# Mutating a minibinder against a PemK/MazF family toxin

The target was a type II toxin-antitoxin toxin of the PemK/MazF family, from a Gammaproteobacteria bacterium. Its binding site combined a hydrophobic stretch at the end of the last helix with neighbouring strands and polar loops.

Target sequence: MPLLYQPKPGSIVICDFRGYVAPEMVKTRPVVVLAKSPTHPQLLTVVPISTTQPVPALACHIQLTTSPIPGKVVTCWAKCDMVATVALSRLDRVKVGHRQYDVPTLNPAELTAIKAAVAAALGVP

Starting binder, 66 residues: MRERFREALRLLEELRREVTSERGKALVSQLLRELYEYGMEDEEVADRIYLTARVLLEIAREARRQ

Predicted structure:
Amino acid sequence: MPLLYQPKPGSIVICDFRGYVAPEMVKTRPVVVLAKSPTHPQLLTVVPISTTQPVPALACHIQLTTSPIPGKVVTCWAKCDMVATVALSRLDRVKVGHRQYDVPTLNPAELTAIKAAVAAALGVP
Amino acid sequence: MRERFREALRLLEELRREVTSERGKALVSQLLRELYEYGMEDEEVADRIYLTARVLLEIAREARRQ
């Protein structure tokens, strides 16, 4: 279910990374929206979410305390060193049931931690 | 038509001065390579790089204020 409008920061959506090159994210997976573009409504900056525990674990990998995918109890990590800007056309709502879709939202503390982890990945205190 | 290219370049140079980690340096270097290789002739590439640099600079500046 493609999105028509930019989701707000903290939203969790499904992103199609088709066309990216390994070791980049090359498959469809959930992402956290970090920022919308006020001047380019077709672009958003996102951080991918993975169900694979990072090894070695880095400060830029934030374990999510709430399952970002309704109906699934899985441990997920925000890979903040994989921050990317993507086209809105790559984004879909999360499927939460038969023909049912939603855009879950992280709590503000988790979004703040993810932003801090992006800064840590860049080497900014 | 080069305006977005120059804006992206300016922000990436500013971002380069902010980053200190190997990953941050690698990311900025990758964005600079993409900008020079494609951003002169593809304005959408230049727009994407510009937004990325602007968002990362904003995050970096916010982190320093905390």
């Amino acid at each position: 279910m493609p999105l028509l409008y930019q989701p707000k920061p903290g939203s969790i959506v499904i992103c199609d990374f088709r066309g990216y090159v390994a070791p980049e994210m090359v498959k469809t997976r959930p992402v956290v929206v970090l920022a919308k573009s006020p001047t380019h409504p077709q672009l958003l900056t996102v951080v991918p979410i993975s169900t694979t525990q990072p090894v070695p674990a880095l400060a830029c990998h934030i374990q999510l305390t709430t399952s970002p995918i309704p109906g699934k109890v899985v441990t997920c990590w925000a890979k903040c060193d994989m921050v990317a800007t993507v086209a809105l056309s790559r984004l879909d709502r999360v499927k939460v049931g038969h023909r049912q879709y939603d855009v879950p939202t992280l709590n503000p503390a988790e979004l703040t931690a993810i932003k801090a982890a992006v800064a840590a990945a860049l080497g900014v205190p | 038509m080069r305006e977005r290219f120059r804006e992206a370049l300016r922000l990436l140079e500013e971002l380069r001065r902010e980053v200190t980690s190997e990953r941050g340096k690698a990311l900025v270097s990758q964005l600079l390579r993409e900008l020079y290789e494609y951003g002169m002739e593809d304005e959408e590439v230049a727009d994407r790089i510009y937004l990325t640099a602007r968002v990362l600079l904003e995050i970096a500046r916010e982190a320093r204020r905390q």

All structures and changes in binding described here were predicted, not measured. Every mutation was in the binder, and each step started from the best design so far.

## Step 1: glycine 24 to leucine, alanine 63 to isoleucine

Gly24 grazed target Ala121 and Leu122, and Ala63 grazed target Ala119. The variant was predicted to bind far more weakly than the starting design and was dropped. It had no reliable pose, perhaps because larger side chains crowded the target's helix.

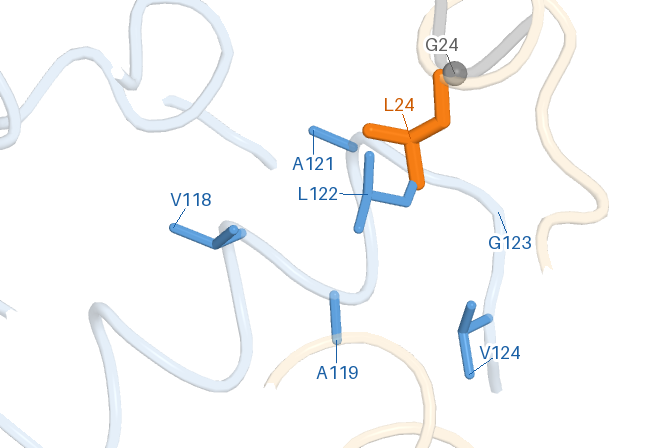
Glycine 24 to leucine, overlaid on the earlier pose near target Ala121 and Leu122, with the old side chain gray, the new one orange and target residues blue. The close-ups each come from a single predicted structure, whose polar contacts are dashed; the discussion ignores those that don't recur across predictions.

## Step 2: aspartate 47 to glycine, arginine 48 to tryptophan

Asp47 lay against target His40, and Arg48 against target Thr85. The target was expected to be bound far less well, and the pair was discarded. No convincing complex emerged. Glycine may have loosened the binder's third helix, or tryptophan may have been too bulky.

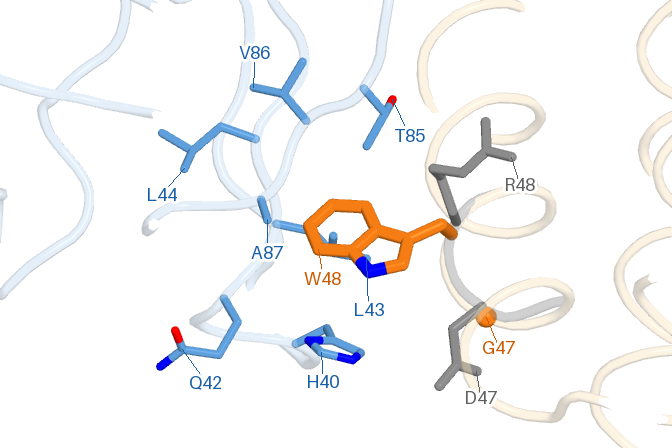
Arginine 48 to tryptophan and aspartate 47 to glycine, overlaid on the earlier pose near target His40 and Thr85.

## Step 3: arginine 23 to lysine, leucine 51 to aspartate

Arg23 formed a salt bridge with target Asp81, while Leu51 packed against target Ser37, Leu43 and Thr85. The computed outcome was a large improvement, and this became the best design so far.

Lys23 kept the bridge, and Asp51 hydrogen-bonded to target Ser37. Binder Thr52 gained a backbone hydrogen bond with target Thr85, and binder Arg54 reached the backbone of target Lys36. A short polar residue at 51 probably suited this hydroxyl-rich surface, though it was not tested alone.

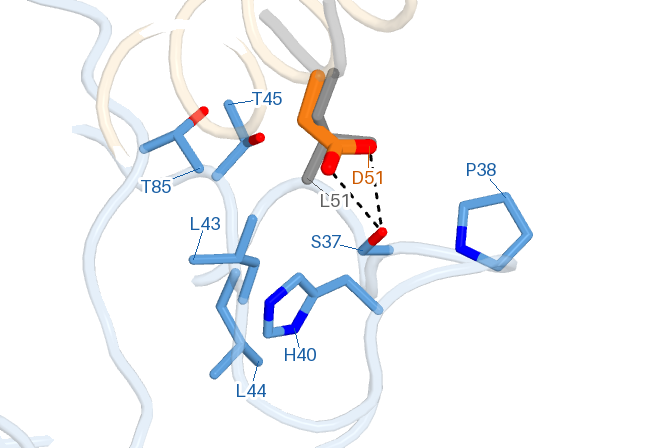
Leucine 51 to aspartate, beside target Ser37, Leu43 and Thr85.

## Step 4: arginine 54 to glutamine, isoleucine 59 to threonine

Arg54 touched target Lys36 and Pro38, and Ile59 sat against target Lys115, Val118 and Ala119. Modelling suggested far poorer binding, so neither mutation was kept. The pose was uncertain, but threonine plausibly covered that greasy patch less well than isoleucine.

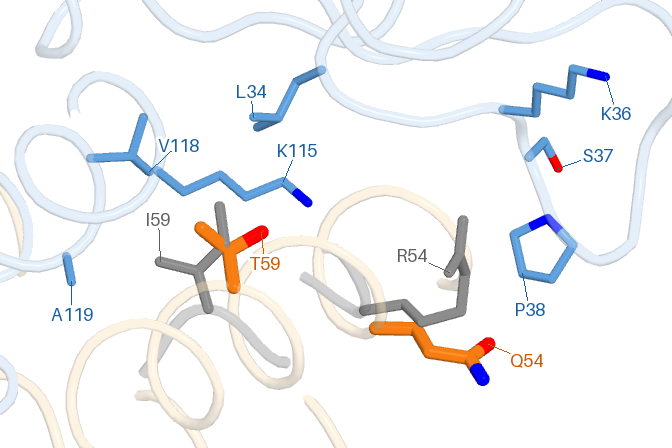
Isoleucine 59 to threonine and arginine 54 to glutamine, with target Lys36, Pro38, Val118 and Ala119.

## Step 5: glutamate 18 to glutamine, lysine 23 to glutamine, alanine 63 to glycine

Glu18 and Ala63 brushed the target's tail around Val124, while Lys23 paired with target Asp81. The prediction was a large regression, and the variant was set aside. Gln18 stayed peripheral, Gly63 lost contact, and neutral Gln23 left Asp81. The missing salt bridge was a likely cause, although glycine could also have weakened the helix.

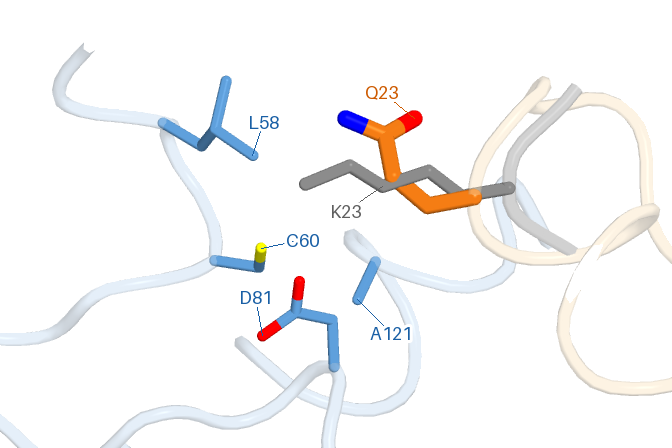
Lysine 23 to glutamine, near target Leu58, Asp81 and Ala121.

## Step 6: threonine 20 to tyrosine, arginine 48 to threonine

Thr20 hydrogen-bonded to the backbone of target Leu122 and Gly123, and Arg48 rested on target Leu43 and Thr85. This variant was a far weaker predicted binder and was rejected. It found no dependable placement, possibly because tyrosine disrupted the loop's hydrogen bonding.

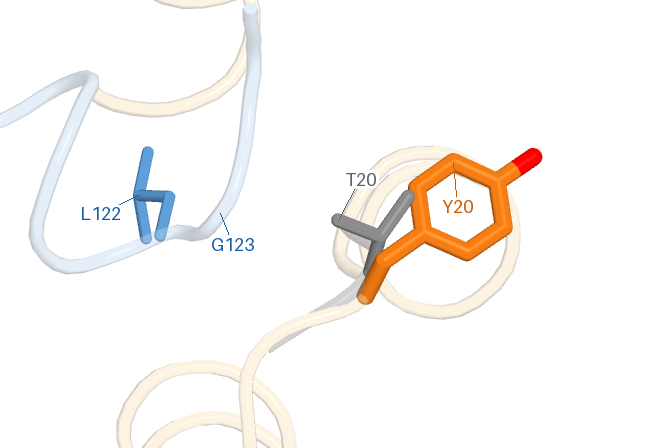
Threonine 20 to tyrosine, beside target Leu122 and Gly123.

## Step 7: threonine 20 to isoleucine, threonine 52 to histidine, isoleucine 59 to aspartate

Thr20 held the backbone at the end of the target's helix, Thr52 bonded to target Thr85, and Ile59 covered target Val118 and Ala119. The target was predicted to be held far more weakly, and the mutations were abandoned. Without a trustworthy pose, blame could not be assigned: two hydroxyls were gone, and a charge had replaced a hydrophobic contact.

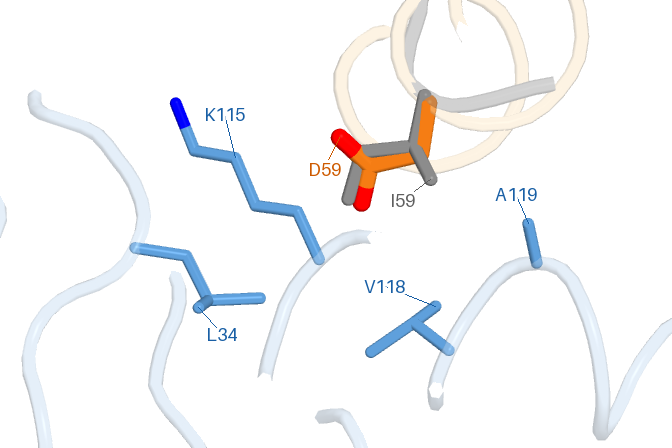
Isoleucine 59 to aspartate, overlaid on the earlier pose near target Lys115, Val118 and Ala119.

## Step 8: aspartate 51 to alanine, arginine 54 to tyrosine, valine 55 to threonine

Asp51 bonded to target Ser37, Arg54 to the backbone of target Lys36, and Val55 leaned on target Thr45. The modelled result was a loss of binding, so the best design so far stood.

Thr55 gained a hydrogen bond to Thr45, and Tyr54 still lay on target Pro38. However, the bonds to Ser37 and Lys36 disappeared, as did binder Thr52's backbone bond to target Thr85. The new bond apparently did not make up for them.

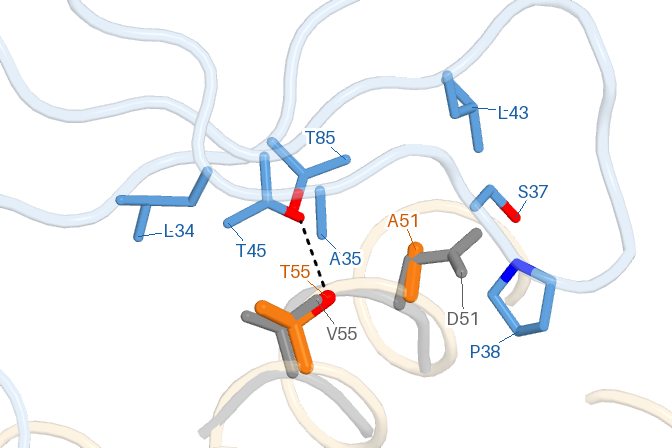
Aspartate 51 to alanine and valine 55 to threonine, with target Ser37, Thr45 and Thr85.

## Step 9: lysine 23 to tyrosine, glycine 24 to phenylalanine, alanine 63 to phenylalanine

Lys23 bridged to target Asp81, while Gly24 and Ala63 only skimmed the end of the target's helix. The calculation indicated much poorer binding, and nothing was carried forward.

Phe24 packed against target Asp81, Ala121 and Leu122, and Phe63 spread along the helix from target Thr112 to Ala119. But the salt bridge was gone, and binder Ser21 lost a hydrogen bond to Leu122. Extra packing seemed a poor exchange for these polar contacts.

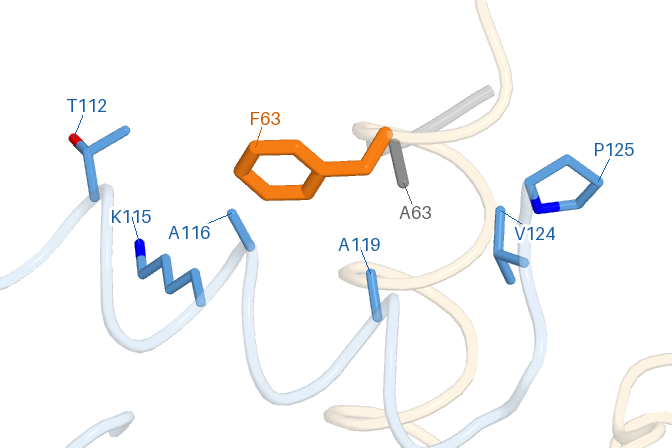
Alanine 63 to phenylalanine, against target Thr112, Lys115, Ala116 and Ala119.

## Step 10: threonine 20 to phenylalanine, arginine 48 to methionine, valine 55 to glutamine

Thr20 bonded to target Leu122 and Gly123, Arg48 contacted target Leu43 and Thr85, and Val55 met target Thr45. Predicted binding fell far behind the best design so far, which was retained. As with the other Thr20 replacements, no credible pose was found, although each had come with other mutations.

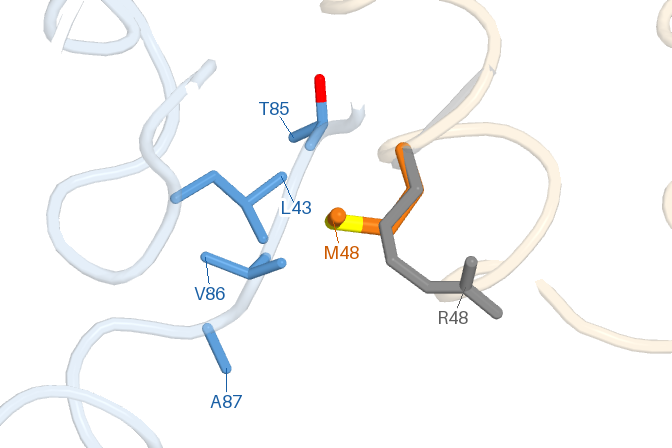
Arginine 48 to methionine, overlaid on the earlier pose near target Leu43 and Thr85.

## Step 11: lysine 23 to arginine, leucine 27 to methionine

Lys23 paired with target Asp81, and Leu27 hardly reached target Leu122. The variant was predicted to be the stronger binder and became the best design so far.

Arg23 preserved the salt bridge, while Met27 packed against both Asp81 and Leu122. Backbone hydrogen bonds appeared from binder Gly24 to target Ala121 and from binder Arg48 to target Thr85. Methionine's longer, flexible chain probably filled space that leucine could not, though arginine may have contributed.

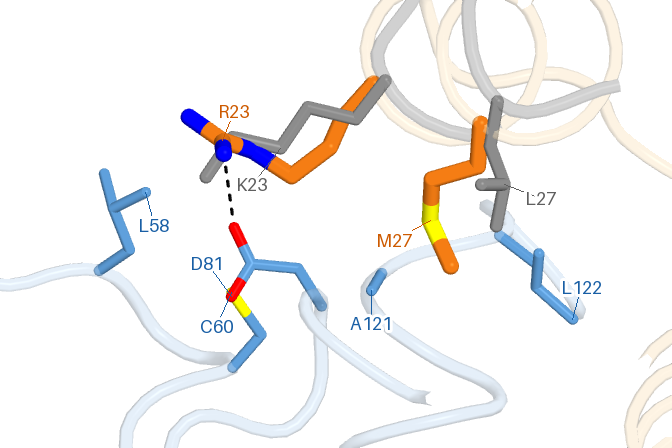
Lysine 23 to arginine and leucine 27 to methionine, with target Asp81, Ala121 and Leu122.

## Step 12: glutamate 18 to tyrosine, arginine 48 to glutamine, arginine 64 to alanine

Glu18 grazed target Val124, Arg64 packed against it, and Arg48 engaged target Leu43 and Thr85. The target was expected to be bound about as well as before, and the variant was not adopted. Gln48 reproduced arginine's contacts, while Tyr18 and Ala64 only brushed the tail. Small packing gains and losses elsewhere may have cancelled.

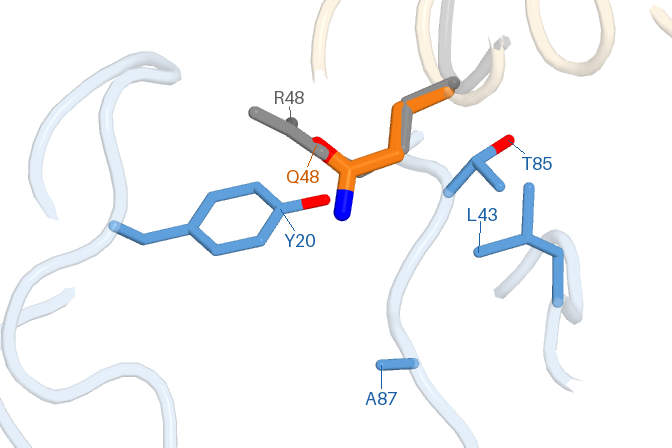
Arginine 48 to glutamine, near target Tyr20, Leu43 and Thr85.

## Step 13: methionine 27 to leucine, glutamate 44 to alanine

Met27 spanned target Asp81 and Leu122, while Glu44 lightly touched target Ala87. The predicted effect was a loss, and both mutations were dropped. Leu27 scarcely met Leu122, Ala44 made no stable contact, and binder Arg48 lost its backbone bond to target Thr85. This supported methionine at 27 without isolating it.

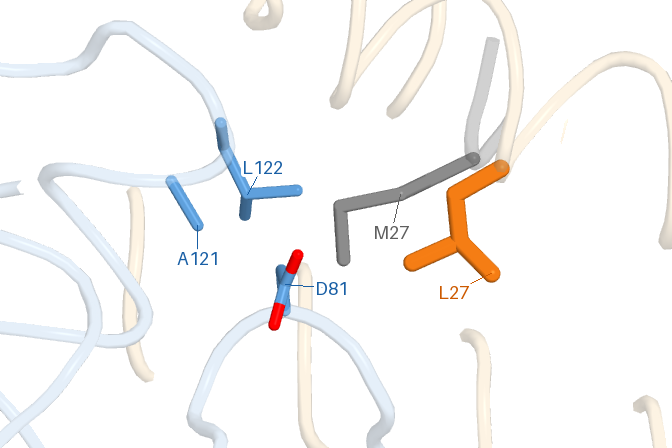
Methionine 27 to leucine, beside target Asp81, Ala121 and Leu122.

## Step 14: glutamate 18 to tyrosine, arginine 48 to glutamine, arginine 54 to tyrosine

Glu18 lay near target Val124, Arg48 on target Leu43 and Thr85, and Arg54 against target Lys36 and Pro38. Modelling suggested essentially unchanged binding, so the best design so far remained. Tyr18 stayed marginal and Gln48 kept its contacts. Tyr54 retained Pro38 but gave up the Lys36 hydrogen bond, which therefore looked dispensable.

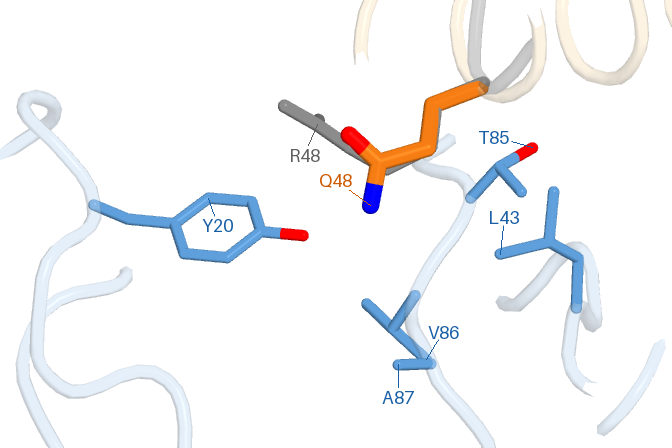
Arginine 48 to glutamine, with target Leu43, Thr85 and Val86.

## Step 15: glutamate 18 to tyrosine, arginine 48 to glutamine

Glu18 again started at the fringe by target Val124, and Arg48 on target Leu43 and Thr85. The prediction showed no real change, and the pair was not kept. Tyr18 skimmed the tail, and Gln48 matched arginine's contacts. Comparison with steps 12 and 14 implied that the mutations at 64 and 54 had mattered little.

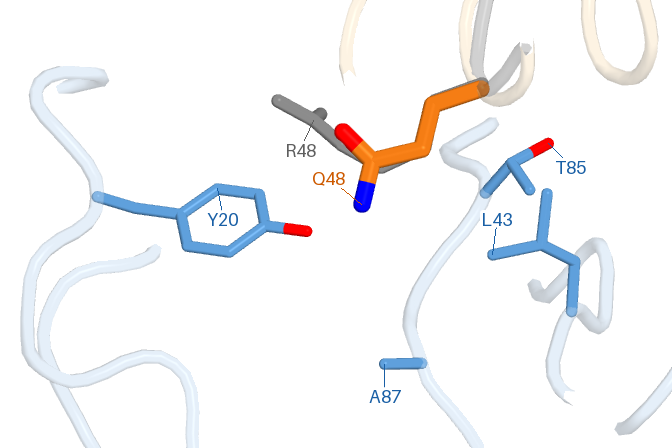
Arginine 48 to glutamine, beside target Leu43, Thr85 and Ala87.

## Step 16: glutamate 34 to methionine, aspartate 47 to serine, arginine 48 to glutamine

Glu34 had no stable target contact, Asp47 rested on target His40, and Arg48 on target Leu43 and Thr85. This variant was computed to bind more strongly and became the best design so far.

Met34 packed against target Val21 and Ala22, and binder Tyr38 joined it on Val21. Ser47 only grazed His40, which now hydrogen-bonded to binder Glu44, while binder Arg54 lost its bond to target Lys36. Since Gln48 had looked neutral and again kept its contacts, the gain probably came from the new hydrophobic patch, the rearrangement at His40, or both.

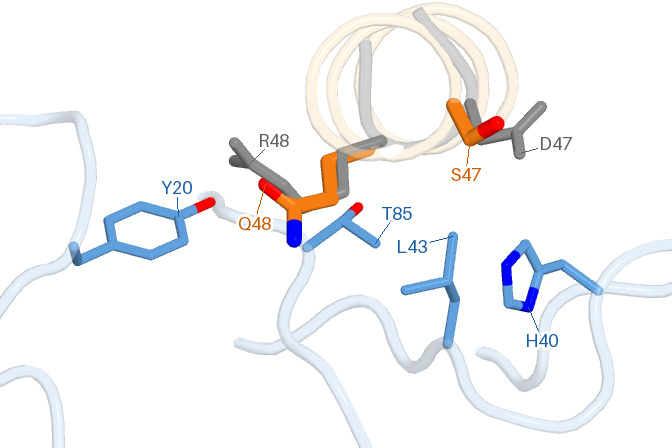
Arginine 48 to glutamine and aspartate 47 to serine, with target His40, Leu43 and Thr85.

## Step 17: valine 19 to lysine, glutamine 48 to lysine, threonine 52 to tyrosine

Val19 packed against target Leu122, Gln48 engaged target Leu43 and Thr85, and Thr52 touched target Val83 while hydrogen-bonding to Thr85. The target was predicted to be bound far less well, and the variant was discarded. No reliable complex formed in the model. Tyrosine may have overfilled threonine's place, or Lys19 may have spoiled a hydrophobic contact.

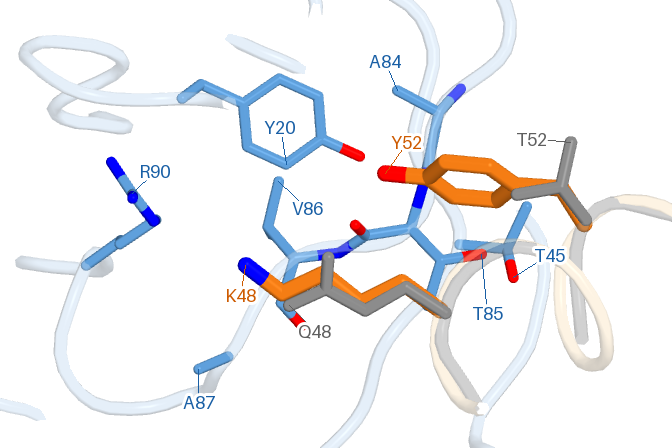
Threonine 52 to tyrosine and glutamine 48 to lysine, overlaid on the earlier pose near target Thr45, Ala84 and Thr85.

## The final design

The best design overall came from step 16, with a confidently modelled interface and far better predicted binding than the start. It carried Met27, Met34, Ser47, Gln48 and Asp51, and position 23 had returned to arginine.

Final sequence: MRERFREALRLLEELRREVTSERGKAMVSQLLRMLYEYGMEDEEVASQIYDTARVLLEIAREARRQ

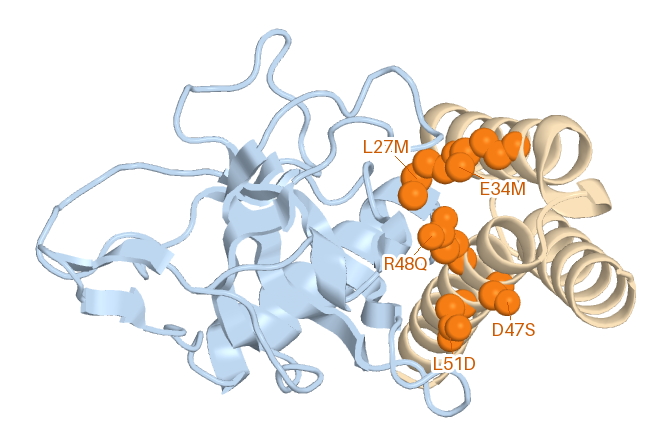
The final complex, with the target pale blue, the binder pale orange and side chains that differ from the start as orange spheres.

## What this target wants

Because mutations came in groups, these preferences were inferred. At the end of the target's helix, the predictions favored binder Val19, Thr20, Ser21 and Gly24, which held target Ala121 to Gly123 largely through backbone hydrogen bonds. They also favored a positive residue at binder position 23 for target Asp81, methionine at 27, and hydrophobic Leu56 and Ile59 against target Leu122 and Val118.

On the strands, they favored short polar side chains: binder Asp51 for target Ser37 and binder Thr52 for target Thr85. Binder Met34 extended the interface to target Val21 and Ala22. Arginine or glutamine served at binder position 48, and positions 18, 54 and 64 tolerated the substitutions in steps 12, 14 and 15.

The predictions disfavored variants with bulky residues at binder positions 20, 24, 52 or 63, a polar residue at 59, or no positive charge at 23.